# A minibinder against Rhodocytophaga arsenate reductase

Target, arsenate reductase from Rhodocytophaga: MDFNKDTVLIIYKGNSRSDKEGYGYASALKPHVHDIDVTKEPLTSTQIKEIADKLGVDVEALVDKESDIYKEEYTGMSFDASNWLNILSQKPGLLRTPIIFDGENGHIFESGRDVIKYGTTQKGM

Starting binder: PSEEDEEAAFDLIMYMQQGLLNDEDKRLALEYLREFVERMDGEDDEADRELARIIERIIRRVERRLRARQ

Here is the predicted structure of the unmutated complex.
């Protein structure tokens, strides 16, 4: 994964209206855009581990527990990080998105519109 | 702007960023985005006006790149 200062990295679901809104704002943050539509190019376990490490969170924090997949298949289950990495790499619908790296600074957003509020807050007044 | 108008604007931004539009289609997309920005600038919601400014930055960036290809 490329986490450099001149590139915004946008990890999103291409079939999500909310994520597409976040994409629009995020694409303006840096001169260069690196986008990953996880519904077309699922992340590997190694990439997911990198993301978690860069965000400073446990792998389980990347799981979207509000998704239909989680509710139908994983509610009430407990897994270690290794198992979650494997599950997330196989089922991108479980990944919390969008995930935006504005250079080296990474964030998980609950919705695409929250990316807009992030930009407003960081610019200050 | 309706949710359909917002979705179309964001799709066009994505298409431009992903290299899916030729130069003529980029110019058409920019016309749509300029009109979208004007509608959002007229809104009372500060978040909508800030989004309009962000999209304006994207428009100017694409315009500069298209002009440089002349």
């Amino acid at each position: 994964m490329d986490f450099n200062k001149d590139t915004v990295l946008i990890i999103y679901k291409g079939n999500s209206r909310s994520d597409k809104e976040g994409y629009g704002y995020a694409s303006a943050l840096k001169p260069h855009v690196h986008d990953i539509d996880v519904t077309k190019e699922p992340l590997t376990s190694t990439q997911i581990k990198e993301i978690a490490d860069k965000l400073g969170v446990d792998v389980e924090a990347l799981v979207d527990k509000e998704s239909d997949i989680y509710k139908e298949e994983y509610t009430g289950m407990s897994f270690d990080a290794s198992n979650w990495l494997n599950i997330l790499s196989q089922k991108p619908g479980l990944l919390r998105t969008p995930i935006i790296f504005d250079g080296e600074n990474g964030h998980i957003f609950e919705s695409g519109r929250d990316v807009i509020k992030y930009g407003t807050t960081q610019k200050g007044m | 702007p309706s949710e359909e108008d917002e979705e179309a604007a964001f799709d066009l931004i994505m298409y431009m960023q992903q290299g899916l539009l030729n130069d003529e289609d980029k110019r058409l997309a920019l016309e749509y985005l300029r009109e979208f920005v004007e509608r959002m600038d007229g809104e009372d919601d500060e978040a909508d006006r800030e989004l309009a400014r962000i999209i304006e930055r994207i428009i100017r960036r694409v315009e500069r790149r298209l002009r440089a290809r002349q």

All structures and binding outcomes described here were computed, and none came from an assay.

## The patches at target Lys20 and Arg113

The first mutant was D5E/M14I, in binder helix 1. Asp5 had no lasting contact, while Met14 lay against target Tyr12, Lys20 and Tyr23. With this pair, predicted affinity rose, and the mutant became the working design. Glu5 made no contact either, so the likelier cause was Ile14, whose compact, branched side chain still met Lys20 and Tyr23.

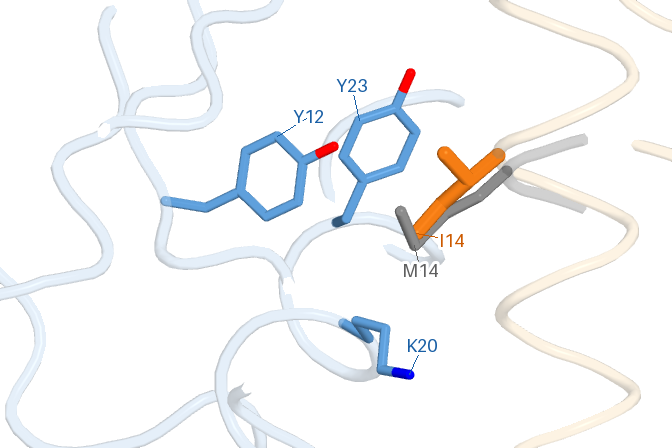
M14I beside target Tyr12, Lys20 and Tyr23, with the old side chain gray, the new one orange and target residues blue. Each close-up shows one of several predicted models, with close polar atoms joined by dashes; some don't hold up in repeat predictions, and the text doesn't count them.

In F10Y/A47L, Phe10 had rested on target Lys20 and Glu21, and Ala47 of helix 3 had only grazed target Arg113 and Ile116. Owing to these replacements, the modelled complex strengthened greatly, and both were kept. Tyr10 added contact with target Arg17 and a hydrogen bond to Glu21, while Leu47 reached across Arg113, Ile116 and Lys117. Both probably helped bury more surface.

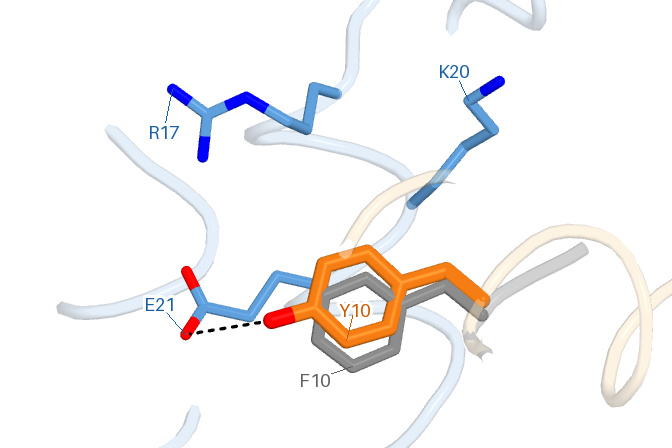
F10Y with target Arg17, Lys20 and Glu21.

## The face around target Tyr25

I14E/I54R replaced isoleucines touching target Lys20 and Tyr23, and target Tyr25, respectively. Expected affinity fell sharply, and the working design stood. No reliable binding arrangement emerged, plausibly because charges were costly to bury in these nonpolar contacts.

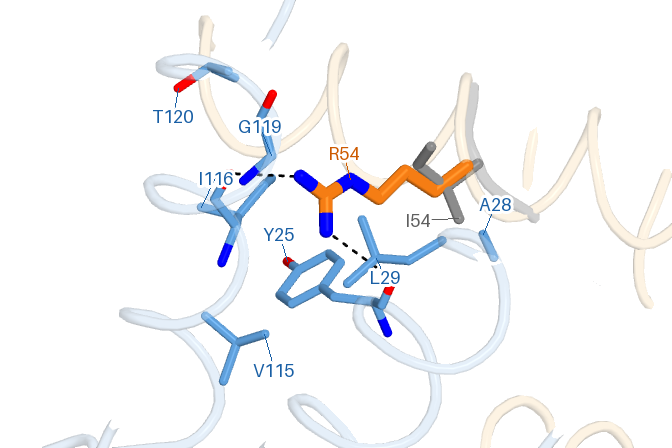
I54R near target Tyr25, Ala28, Leu29 and Ile116.

D45W/L51N altered a loop aspartate paired with target Arg113 and a leucine lying against target Glu21, Tyr25 and Ile116. With these applied, predicted binding was much reduced, and neither was kept. Trp45 found no stable partner, and Asn51 retained only Ile116. Losing the salt bridge, the hydrophobic cover or both could explain the drop.

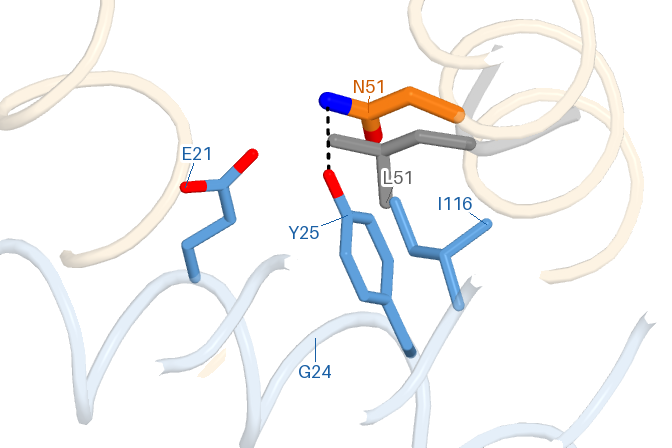
L51N among target Glu21, Gly24, Tyr25 and Ile116.

L51I/I54A changed two helix 3 residues that both touched target Tyr25. Under these replacements, computed affinity increased, giving a new working design. Ile51 kept target Glu21 and Ile116, Ala54 still met Tyr25, and binder Ile13 and Arg57 gained contact with target Tyr23 and Ala28, respectively. The small alanine may have let the helices settle closer.

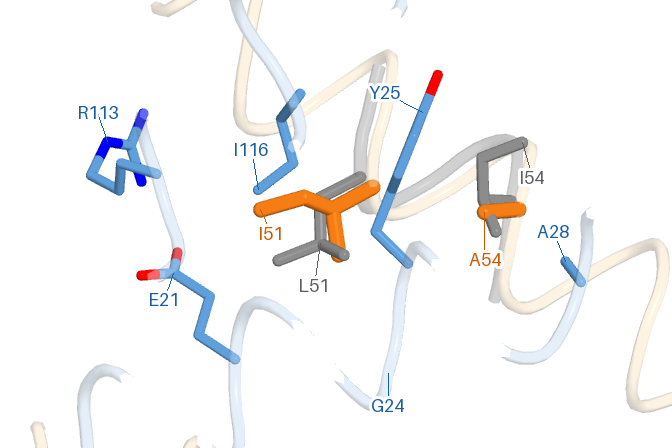
L51I/I54A facing target Glu21, Tyr25, Ala28 and Ile116.

## Target Arg17, Lys20 and Arg113

In E3Y/L47W, Glu3 had formed a salt bridge with target Arg17, and Leu47 had covered target Arg113, Ile116 and Lys117. Owing to this pair, the modelled complex weakened greatly, and the mutant was dropped. Both aromatic rings touched the same partners, but the bridges from binder positions 3 and 48 disappeared. Lost charge pairing or tryptophan's bulk may have been responsible.

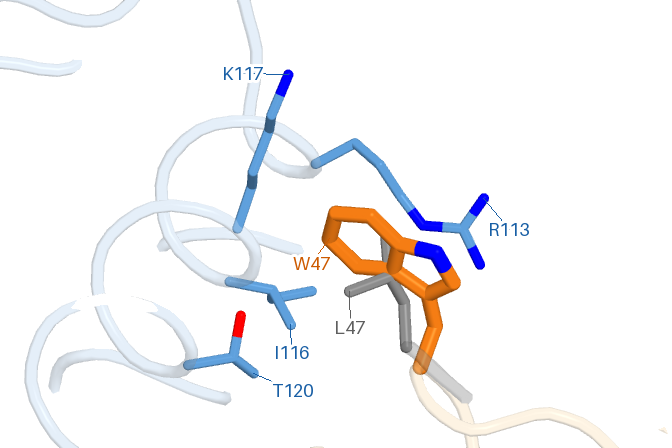
L47W against target Arg113, Ile116, Lys117 and Thr120.

D11L/D48R modified the binder at aspartates that bridged to target Lys20 and Arg113, respectively. Predicted affinity fell steeply, so the working design remained. Leu11 touched Lys20 without balancing its charge, and Arg48 placed a positive charge beside Arg113. These basic target residues apparently favored acidic partners.

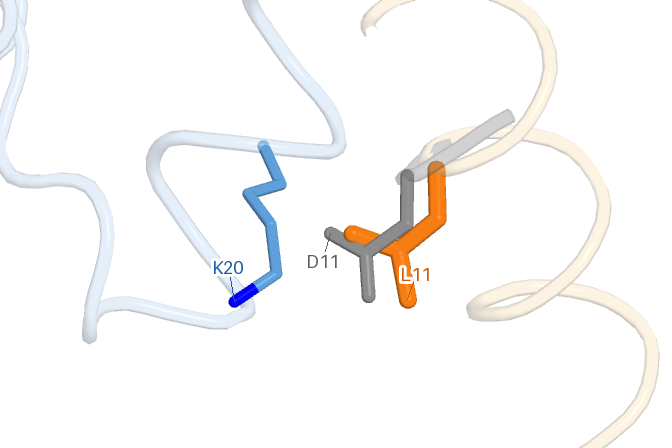
D11L beside target Lys20.

## Helix 1 along target Tyr23

I14S/R65L replaced the isoleucine on target Lys20 and Tyr23 and an arginine hydrogen-bonded to the backbone of target Pro31. With these applied, expected binding was greatly reduced, and both were discarded. The binder could not be placed with confidence. As with glutamate, a polar residue at 14 probably failed to supply the nonpolar surface needed there.

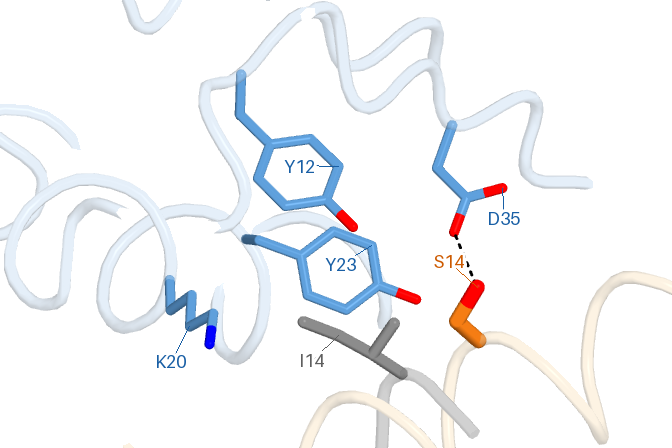
I14S near target Tyr12, Lys20, Tyr23 and Asp35.

I14M/Q17M restored the original methionine at 14 and replaced Gln17, which had touched target Tyr23 and Val33. Computed affinity decreased sharply, and the mutant was set aside. Met14 regained target Tyr12 and Met17 met target Tyr23 and Ser27, but binder Glu7, Ile13 and Arg57 lost packing contacts. Two long, flexible side chains may have disturbed the fit.

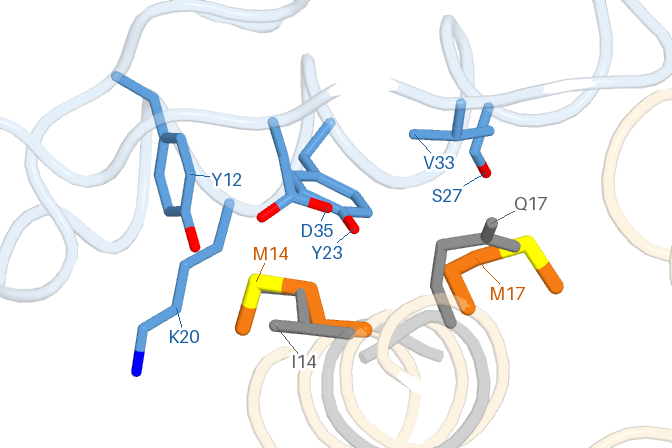
I14M/Q17M with target Tyr12, Lys20, Tyr23, Ser27 and Val33.

Q17N/I51L shortened that glutamine and returned leucine to 51, where isoleucine had touched target Glu21 and Ile116. Owing to these replacements, the predicted complex strengthened, and this became the working design. Asn17 hydrogen-bonded to target Tyr23 while keeping Val33, and Leu51 lay against target Tyr25 and Ile116. Either could have helped, and the reversal at 51 suggested that Ala54 had driven the earlier gain.

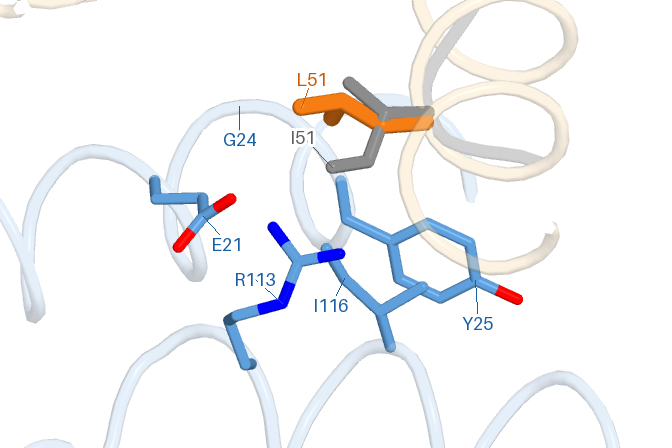
I51L among target Glu21, Tyr25, Arg113 and Ile116.

## Helix 3 near target Thr120

E50A/A54L changed residues resting on target Thr120 and Tyr25, respectively. Modelled affinity fell far, and neither replacement was retained. Ala50 only brushed target Ile116 and Thr120, while Leu54 met Tyr25 and Ala28, and binder Arg57 exchanged its packing against Ala28 for a backbone hydrogen bond. Leucine perhaps crowded a site better suited to alanine.

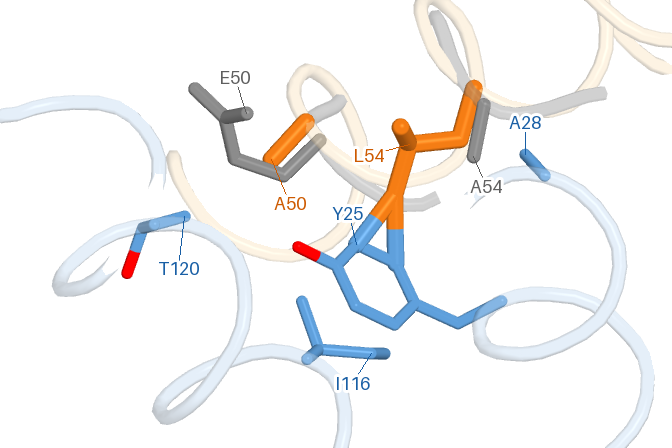
E50A/A54L beside target Tyr25, Ala28, Ile116 and Thr120.

In N17D/L47F, Asn17 had contacted target Tyr23 and Val33, and Leu47 the target patch of Arg113, Ile116 and Lys117. With these applied, predicted binding was roughly maintained, and the working design stayed. Asp17 hydrogen-bonded to target Tyr23 and Ser27, and Phe47 extended to target Thr120. The added contacts brought no evident benefit, but both side chains seemed to fit.

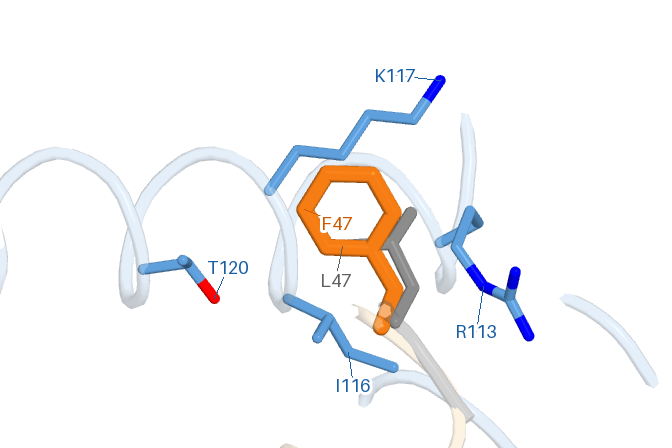
L47F against target Arg113, Ile116, Lys117 and Thr120.

## From target Arg17 to Pro31

E7T/R65A replaced a glutamate that touched target Arg17 and bridged to Lys20, and the arginine bonded to target Pro31. Expected affinity stayed about level, and the mutant was not adopted. Thr7 made only glancing contact and Ala65 none that lasted. Binder Asp11 perhaps sufficed for Lys20, and the tolerance at 65 pointed to serine as the culprit in I14S/R65L.

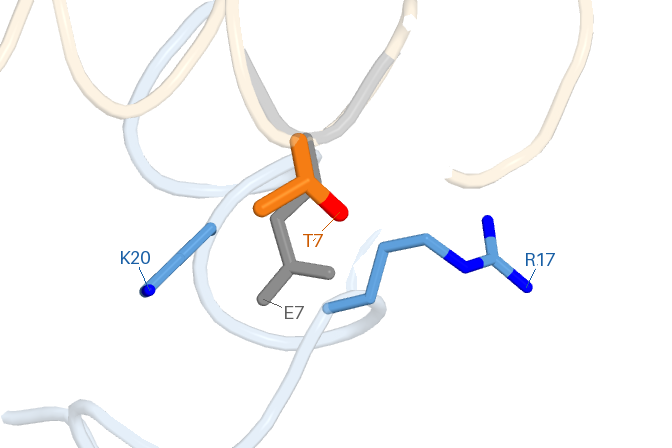
E7T near target Arg17 and Lys20.

E6G/E50G removed a salt bridge to target Arg17 and a side chain resting on target Thr120. The modelled complex remained about as strong, and the working design was unchanged. Gly6 lost contact and Gly50 skimmed target Tyr25 and Thr120, while binder Tyr10 regained its hydrogen bond to target Glu21. Glu50 thus looked dispensable, implicating Leu54 in the E50A/A54L result.

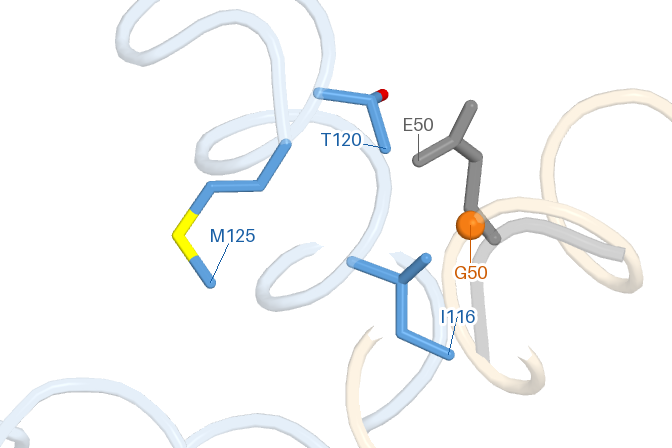
E50G near target Ile116, Thr120 and Met125.

R57A/R61F modified two arginines, the first against target Ala28 and near Lys123, the second bonded to the backbone of target Ser27, Ala28 and Lys30. Computed affinity held roughly steady, and neither replacement was kept. Ala57 lost contact and Phe61 just reached target Pro31. Hydrogen bonds at this edge probably gained little over bonds to water.

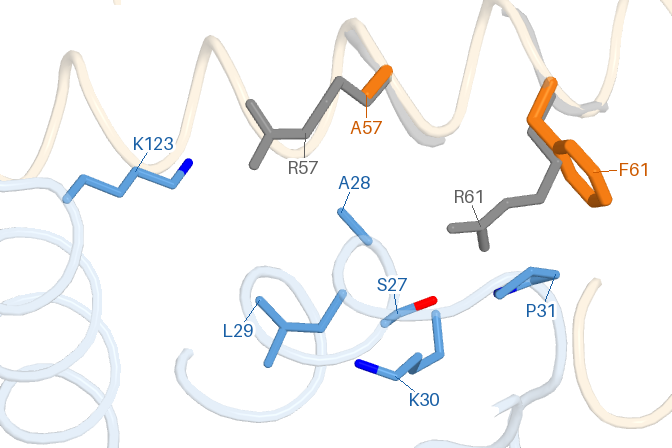
R57A/R61F beside target Ser27, Ala28, Lys30, Pro31 and Lys123.

In Y10K/N17W, Tyr10 had covered target Lys20 and Glu21, and Asn17 had bonded to target Tyr23. With these applied, predicted binding was greatly reduced, and the mutant was rejected. The binder shifted, with Lys10 bridging to Glu21 and Trp17 pressing on target Tyr23, Gly24 and Ser27. The new contacts apparently could not offset losing the ring at 10 or accommodating one at 17.

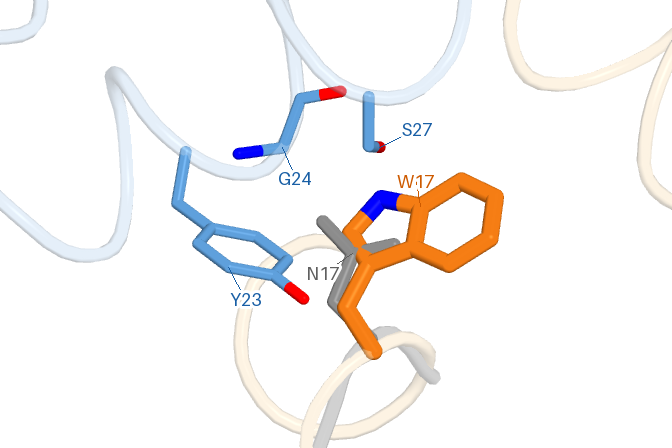
N17W near target Tyr23, Gly24 and Ser27, with the old binder laid onto the new pose.

E6M/E7D replaced glutamates bridging to target Arg17 and Lys20, respectively. Expected affinity was little changed, and the working design stood. Met6 leaned on Arg17, while Asp7 bridged to both basic residues, possibly compensating for the lost charge.

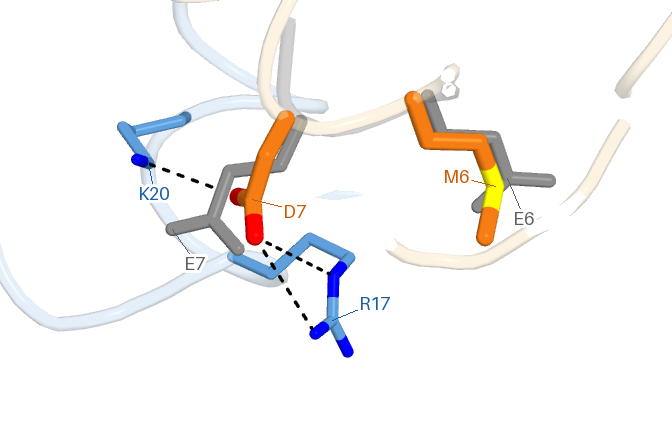
E6M/E7D with target Arg17 and Lys20.

R61K/R65Q changed the arginines bonded to the target backbone between Ser27 and Pro31. The predicted complex stayed much as before, and the mutant was not taken forward. Lys61 bonded to the Pro31 backbone and Gln65 had no persistent partner, again suggesting that this edge contributed little.

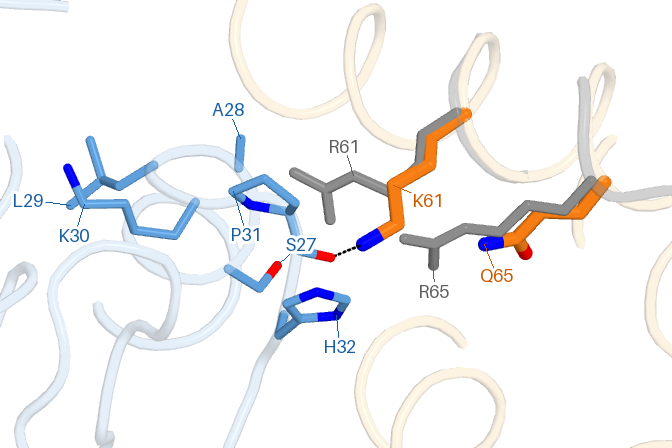
R61K/R65Q along target Ser27, Ala28, Lys30 and Pro31.

## The whole interface

The best design was the Q17N/I51L mutant, which differed from the start by D5E/F10Y/M14I/Q17N/A47L/I54A. Its interface was modelled with confidence, and its predicted binding was far better than the starting binder's.

Final binder: PSEEEEEAAYDLIIYMNQGLLNDEDKRLALEYLREFVERMDGEDDELDRELARAIERIIRRVERRLRARQ

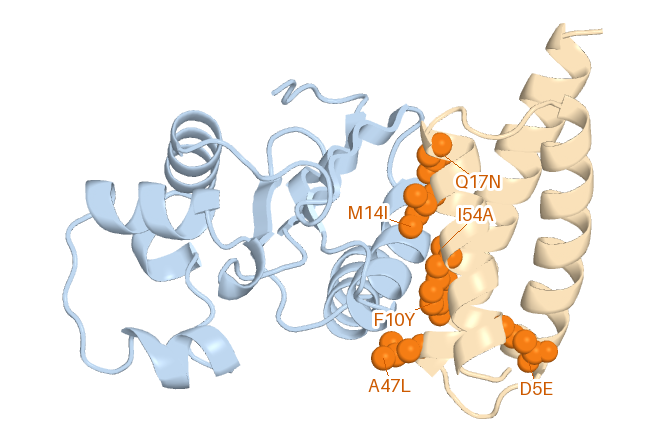
The final complex, with the target pale blue, the binder pale orange and side chains differing from the start as orange spheres.

Although replacements always came in pairs, the predictions favored a consistent pattern. Helix 1 did best with tyrosine at 10 over target Lys20 and Glu21, isoleucine at 14 against Lys20 and Tyr23, and a short polar residue, asparagine or aspartate, at 17 beside Tyr23. Helix 3 did best with leucine or phenylalanine at 47 and leucine or isoleucine at 51, both on target Ile116, and alanine at 54 against target Tyr25. Acids at binder positions 3, 11, 45 and 48 appeared worth keeping opposite target Arg17, Lys20 and Arg113, whereas 6, 7, 50, 57, 61 and 65 tolerated change.

The predictions argued against polar residues at 14 or 51, large ones at 54, lysine at 10, long or bulky nonpolar residues at 17, tryptophan at 47, and a positive charge facing target Arg113.